# Nanobody mutations at the interface with a Margulisiibacteriota transcriptional regulator

The target was a transcriptional regulator, or possibly one domain of it, from unclassified Candidatus Margulisiibacteriota.

Target sequence: MVISKKNIRIAEVIKALGHAVRFQILAELLKVENDCNVSTIQKILKVPQSALSQHLTLLKNKGFLNSRSYGVERYYFIKDAKIKTYIRNLLAS

Starting nanobody, numbered sequentially along the chain: QVQLVESGGGLVQAGGSLRLSCAASERIDSRYDVGWFRQAPGKEREFVAAILIVFDFTDYADSVKGRFTISRDNNKNTISLQMNSLKPEDTAVYYCAANRGRPGYSYRRGYDHWGQGTQVTVSS

All structures, and all judgements of how a mutation affected binding, came from computation rather than measurement.

## The CDR3 loop

Round 1 mutated Tyr105 to Trp and Ser106 to Asp in the nanobody's CDR3. Tyr105 had only grazed the target's Asp35 and Tyr75, and Ser106 had lightly touched its Asn37, Glu73 and Tyr75. The variant was predicted to bind more tightly than the starting design and became the reference, the design on which further mutations were built. Trp105 remained at the fringe, beside Tyr75. Asp106 formed a hydrogen bond to Asn37, and the nanobody's Arg108 gained one to the target's Ser39. These bonds may have outweighed the cost of placing Asp106 near the similarly charged Glu73, although neither mutation could be credited separately.

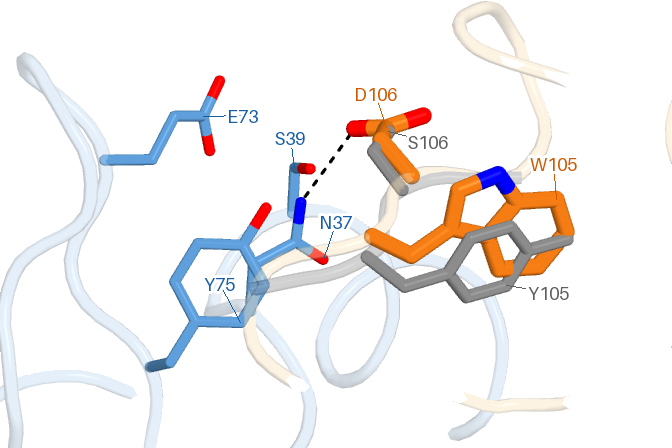
Tyr105 to Trp and Ser106 to Asp near the target's Asn37, Ser39, Glu73 and Tyr75, with old side chains in gray, new ones in orange and target residues in blue. Dashes in these pictures mark polar contacts in a single prediction; the text goes by what most predictions agree on, which may be fewer bonds.

Round 2 combined Pro103 to Met with Gly104 to Met. Pro103 had rested against the target's Asn34 and Tyr70, while the backbone of Gly104 hydrogen-bonded to its Asp35 and Tyr75. Predicted affinity decreased sharply, and both mutations were discarded. No reliable binding pose emerged. Proline restricts a backbone and glycine permits conformations that other residues rarely adopt, so replacing both may have disrupted the turn that presented those hydrogen bonds.

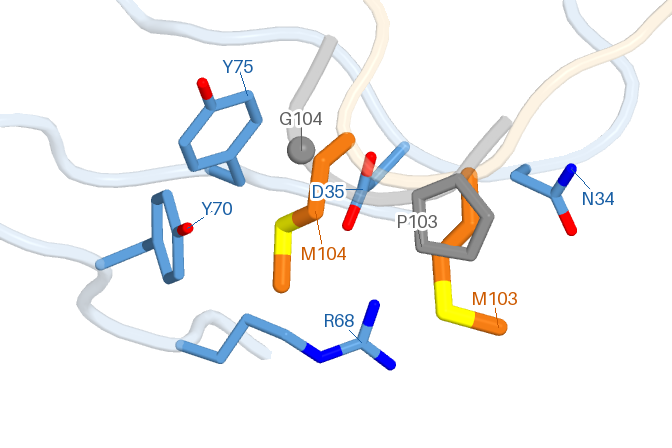
Pro103 to Met and Gly104 to Met, with the target's Asn34, Asp35, Arg68, Tyr70 and Tyr75.

In round 3, the mutations were Gly104 to Trp and Tyr107 to His. Gly104 supplied the backbone bonds just described, and Tyr107 lay against the target's helical Thr40 while hydrogen-bonding to its Lys43. The pair was expected to reduce affinity greatly, so the reference was retained. The complex could not be modelled with confidence. An indole may have been too bulky for position 104, or histidine too short to replace the tyrosine.

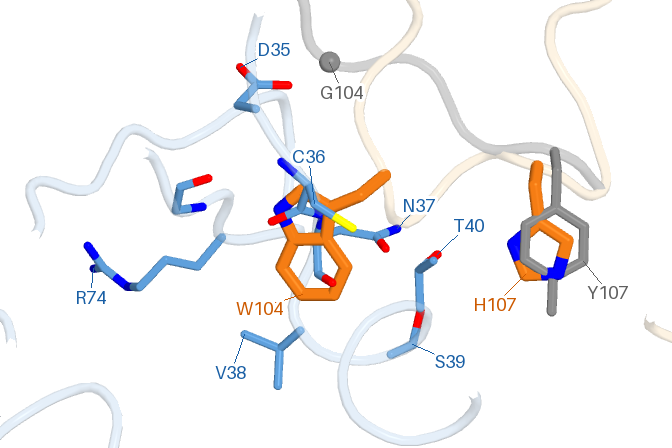
Gly104 to Trp and Tyr107 to His, laid onto the reference pose beside target residues including Asp35, Asn37, Ser39 and Thr40.

Round 4 introduced Arg102 to Tyr and Arg108 to Tyr. Arg102 had brushed the target's Asn34 and Asp35, and Arg108 had bonded to its Ser39 while sitting near the positive charge of Lys43. This variant was predicted to bind far more weakly and was set aside. Without a trustworthy pose, the cause remained uncertain. Any relief of repulsion from Lys43 may have been outweighed by exchanging flexible, charged side chains for rigid rings.

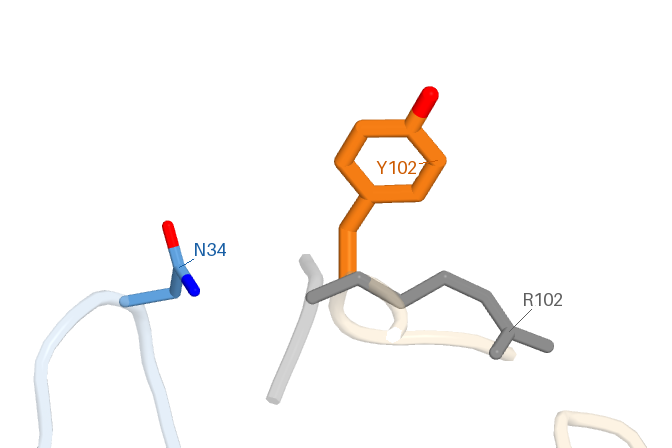
Arg102 to Tyr, laid onto the reference pose next to the target's Asn34.

Round 5 changed only Trp105 to Phe, at a position that made glancing contact with the target's Tyr75. The mutation was expected to help, and the variant became the reference. Phe105 touched the target's Asp35 and Tyr75 only lightly, and the nanobody's Tyr107 lost its hydrogen bond to Lys43. The contacts therefore did not explain the gain, though the smaller ring may have suited the shape of the loop.

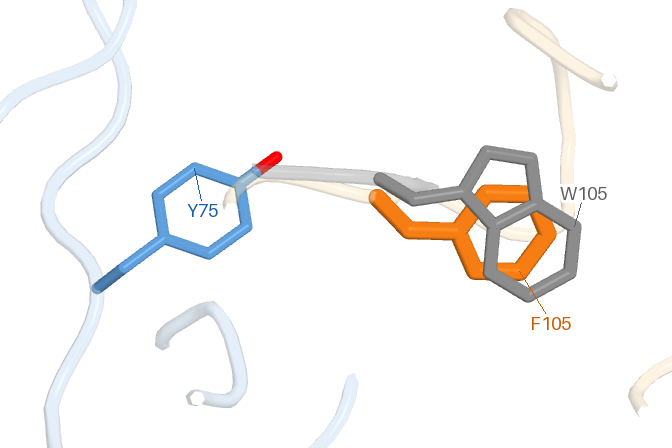
Trp105 to Phe beside the target's Tyr75.

## The aromatic contacts and the CDR3 turn

Round 6 paired Phe57 to Leu, in CDR2, with Tyr107 to His. Both original rings lay on the same target helix, Phe57 against Lys43 and Ile44 and Tyr107 against Thr40. The combination was predicted to be very harmful and was not kept. Leu57 retained only Ile44, His107 made no stable contact, and the nanobody shifted. Its Leu52 and Phe55 now met the target's Thr40, and its Arg100 formed a salt bridge with the target's Glu33. However, its Gly101 and Pro103 lost their hold on Asn34, and Gly104 lost its bond to Asp35. Together, the original rings probably kept CDR3 aligned with this target loop.

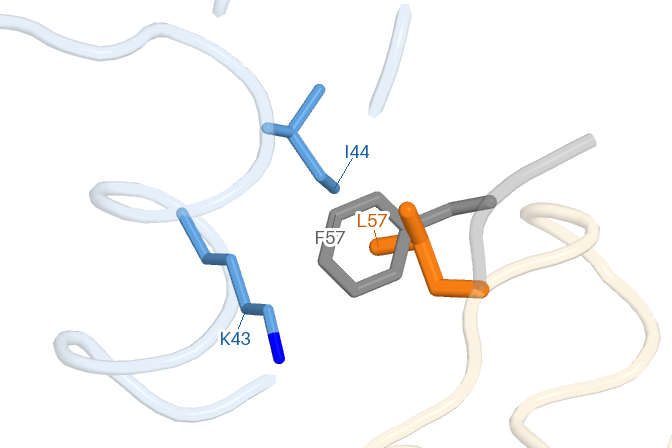
Phe57 to Leu, with the target's Lys43 and Ile44.

Round 7 tested Gly104 to Lys alone, at the site of the backbone bonds to the target's Asp35 and Tyr75. Predicted affinity fell steeply, and glycine was retained. Lys104 lay against the target's Tyr70, but the backbone bonds disappeared, as did the bond from the nanobody's Asp106 to Asn37. Even with an acidic target residue nearby, a positive charge did not compensate. Taken with the methionine and tryptophan variants, this suggested that the close backbone approach left little room for a side chain.

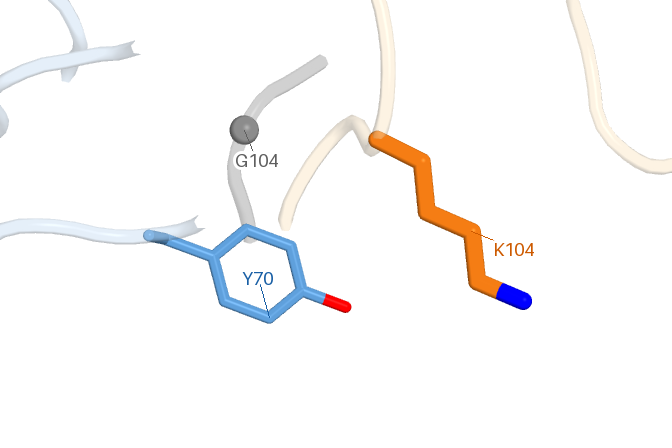
Gly104 to Lys near the target's Tyr70, with the reference nanobody laid onto the variant's pose.

The mutation in round 8 was Pro103 to Phe, replacing a residue that sat against the target's Asn34. It was expected to hurt and was not carried forward. Phe103 kept the Asn34 contact and also reached the target's Arg68. The added contact may have been worth less than the backbone rigidity that proline provided.

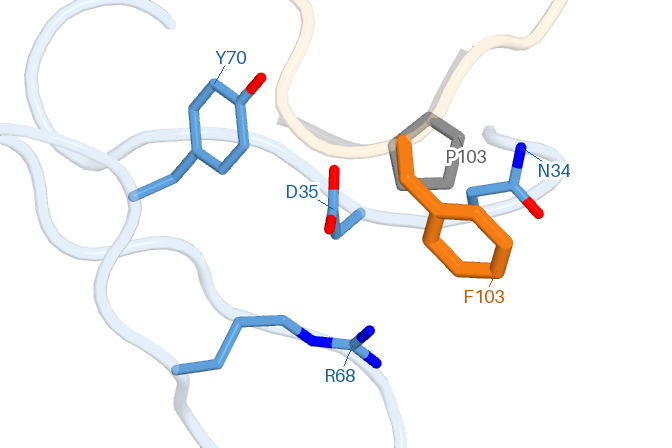
Pro103 to Phe among the target's Asn34, Asp35, Arg68 and Tyr70.

Round 9 combined Phe57 to Leu with Tyr107 to Ala, altering the side chains that covered the target's Lys43 and Ile44 and its Thr40, respectively. Much weaker binding was predicted, leaving the reference unchanged. No dependable pose was found. As in round 6, reduced coverage of the helix was a plausible cause, but neither position had been mutated alone, so their contributions could not be separated.

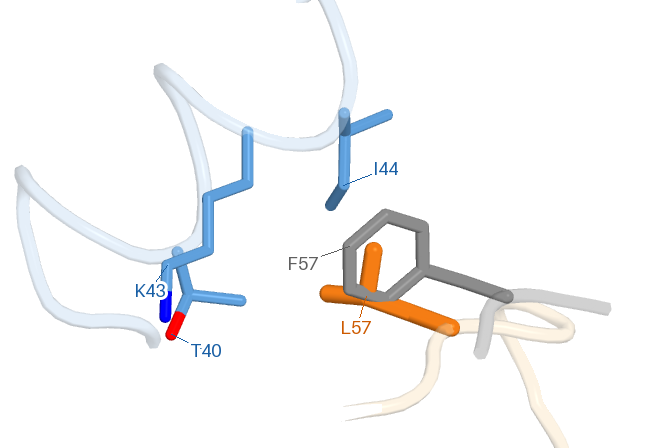
Phe57 to Leu, with the target's Thr40, Lys43 and Ile44.

Round 10 mutated Phe105 to Tyr, adding a hydroxyl to a ring that skimmed the target's Asp35 and Tyr75. Predicted affinity decreased greatly, and the mutation was dropped. The variant had no convincing pose, and the slight contacts at this position did not account for so large an effect. The starting design had accommodated tyrosine here alongside Ser106, so the penalty may have depended on the neighbouring Asp106.

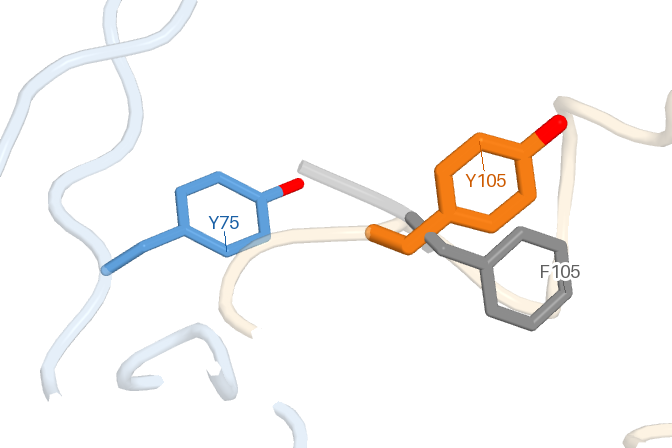
Phe105 to Tyr, laid onto the reference pose beside the target's Tyr75.

In round 11, Phe105 to Leu placed an aliphatic side chain at the same marginal contact with the target's Asp35 and Tyr75. This was expected to reduce affinity substantially, and Phe105 stayed. Leu105 still grazed Tyr75. The nanobody's Tyr107 recovered its bond to Lys43, but Asp106 lost its bond to Asn37. Position 105 may thus have acted by positioning its neighbours, with the Asn37 bond mattering more than the Lys43 bond.

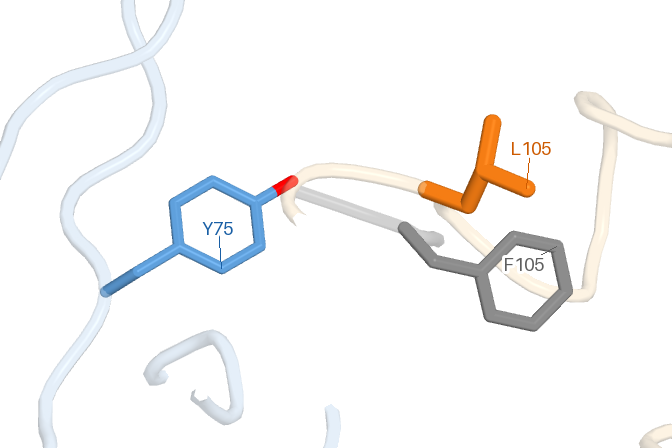
Phe105 to Leu beside the target's Tyr75.

Round 12 introduced Phe55 to Arg and Arg102 to Met. Phe55, in CDR2, had nestled among the target's Glu28, Lys31, Val32, Cys36 and Ile44, whereas Arg102 had only brushed its Asn34. The variant was predicted to bind far more weakly and was abandoned. Its placement on the target was uncertain. Putting a charge into the largely nonpolar site of Phe55 seemed the likelier cause, although Arg102 had also been replaced in the unfavourable round 4 and could have contributed.

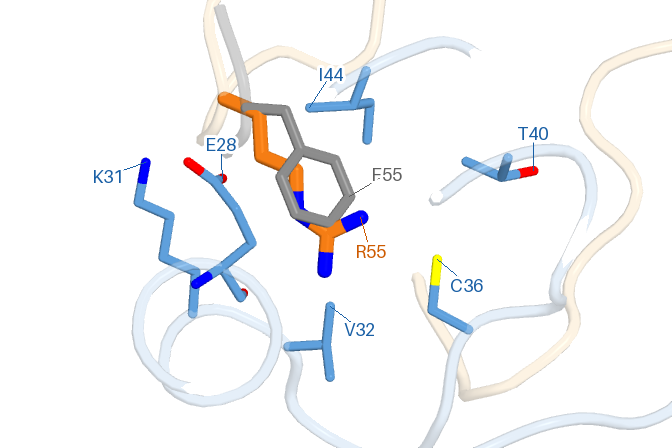
Phe55 to Arg, laid onto the reference pose among the target's Glu28, Lys31, Val32, Cys36, Thr40 and Ile44.

## The edges near target Lys31, Val32 and Lys43

Round 13 mutated Val54 to Trp in CDR2, where valine had leaned on Lys31 in a target helix. The mutation was predicted to be strongly harmful, so it was not adopted. Trp54 kept that contact and added a hydrogen bond to the Lys31 backbone, but the adjacent Phe55 lost contact with the target's Cys36. The large indole may have pulled Phe55 partly out of its site, at a cost that the new bond did not repay.

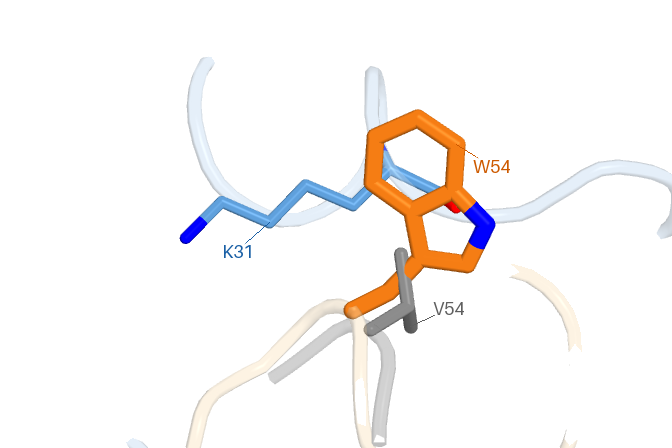
Val54 to Trp against the target's Lys31.

Round 14 changed Gly101 to Arg in CDR3. The glycine backbone had hydrogen-bonded to the target's Asn34. Predicted affinity increased, and the variant became the reference. Arg101 lay against the target's Val32, and the Asn34 bond was no longer seen. The long aliphatic portion of arginine probably supplied useful packing, while its charge may have suited a target loop containing Glu33 and Asp35. Unlike Gly104, this glycine apparently had space beside it.

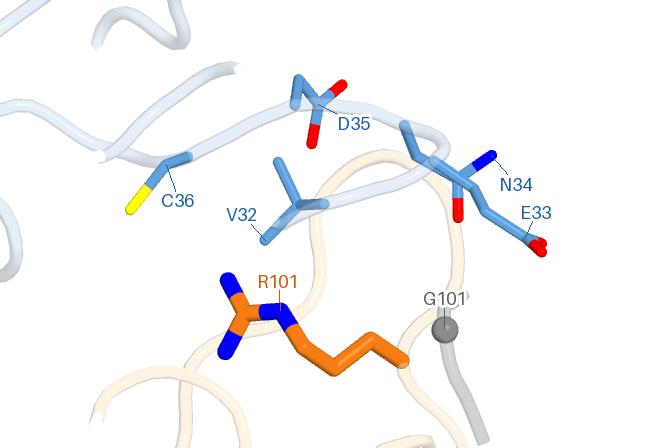
Gly101 to Arg along the target loop from Val32 to Cys36.

Round 15 combined Val54 to Ala with Phe105 to Trp. Val54 had rested on the target's Lys31, and Phe105 now lightly touched its Asn37 and Tyr75. Together they were expected to enhance affinity, and both entered the reference. Ala54 preserved the Lys31 contact, Trp105 grazed Asp35, Asn37 and Tyr75, and the nanobody's Arg101 gained a hydrogen bond to the backbone of the target's Asp35. A smaller residue at position 54 may have let the loops settle closer. Because Phe105 had been preferred to tryptophan in round 5, either alanine outweighed a cost at position 105 or the preference there had changed with the surrounding sequence.

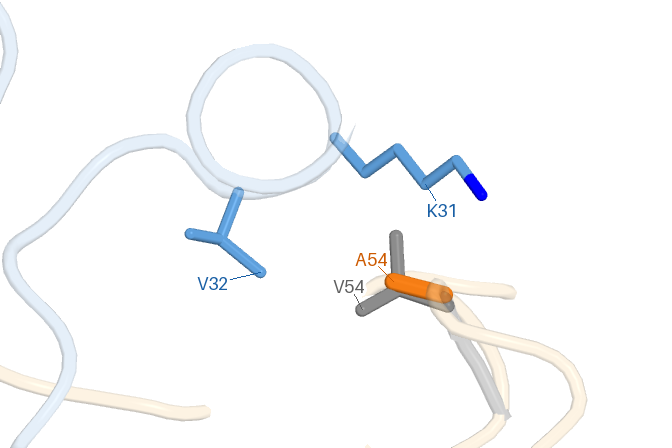
Val54 to Ala, with the target's Lys31 and Val32.

Round 16 tested Arg108 to Asn, removing a positive charge that lay close to the target's Lys43. The variant was predicted to bind more weakly, and arginine was retained. Asn108 made only faint contact with Lys43. The nanobody's Asp106 moved away from the target's Glu73, settled against Asn37 and Tyr75, and hydrogen-bonded to Tyr75. These apparently favourable changes did not explain the result. Arg108 may have helped to balance the negative charge of Asp106 or to support the loop.

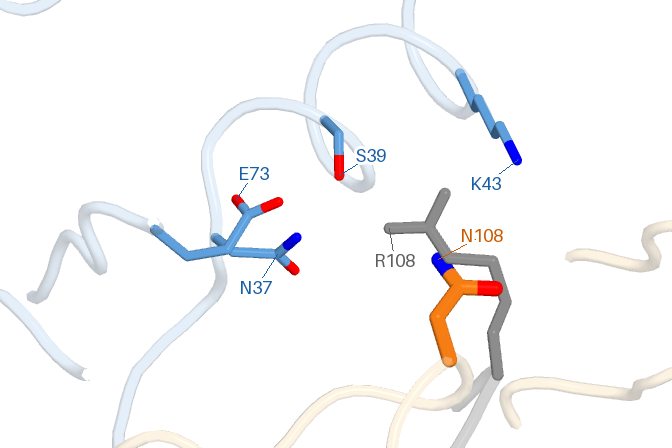
Arg108 to Asn, with the target's Asn37, Ser39, Lys43 and Glu73.

## The complete interface

The best design was the round 15 variant, which differed from the start by Val54 to Ala, Gly101 to Arg, Tyr105 to Trp and Ser106 to Asp. It was predicted to bind far more tightly than the starting nanobody, and its interface was modelled with confidence.

Final nanobody: QVQLVESGGGLVQAGGSLRLSCAASERIDSRYDVGWFRQAPGKEREFVAAILIAFDFTDYADSVKGRFTISRDNNKNTISLQMNSLKPEDTAVYYCAANRRRPGWDYRRGYDHWGQGTQVTVSS

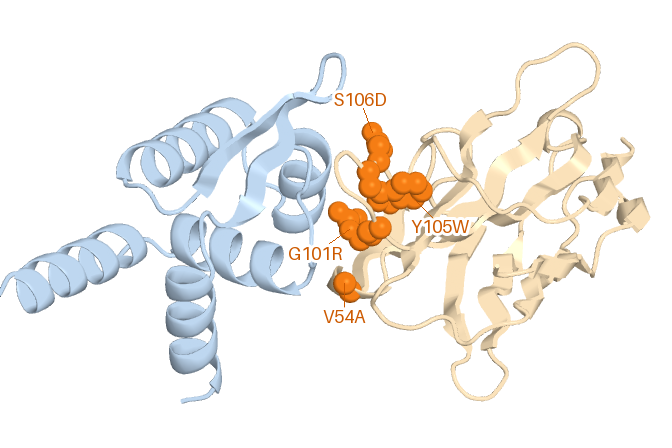
The final complex, with the target in pale blue, the nanobody in pale orange and the side chains that differ from the start as orange spheres.

Against the target's helices, the predictions favored aromatic binder residues: Phe55 in the site around Val32, Cys36 and Ile44, Phe57 on Lys43 and Ile44, and Tyr107 on Thr40. The evidence for each came from paired mutations. The binder's Asp59, which was never varied, supplied a salt bridge to Lys43, and a small side chain at position 54 sufficed against Lys31.

Along the target's Val32 to Asn37 loop, the predictions favored a long, hydrogen-bonding Arg101, a rigid Pro103, a Gly104 whose backbone could reach Asp35 and Tyr75, and an acceptor such as Asp106 facing Asn37. Binder position 105 was best served by tryptophan or phenylalanine, depending on context, despite its slight contact.

The predictions argued against replacing the binder's Gly104 or Pro103, adding bulk at position 54, shrinking Phe57 and Tyr107 together, or placing leucine or tyrosine at position 105 beside Asp106. They also favored keeping Arg108 despite its proximity to the target's Lys43. Added contacts were generally not expected to help when they disturbed the Phe55 site or the CDR3 turn.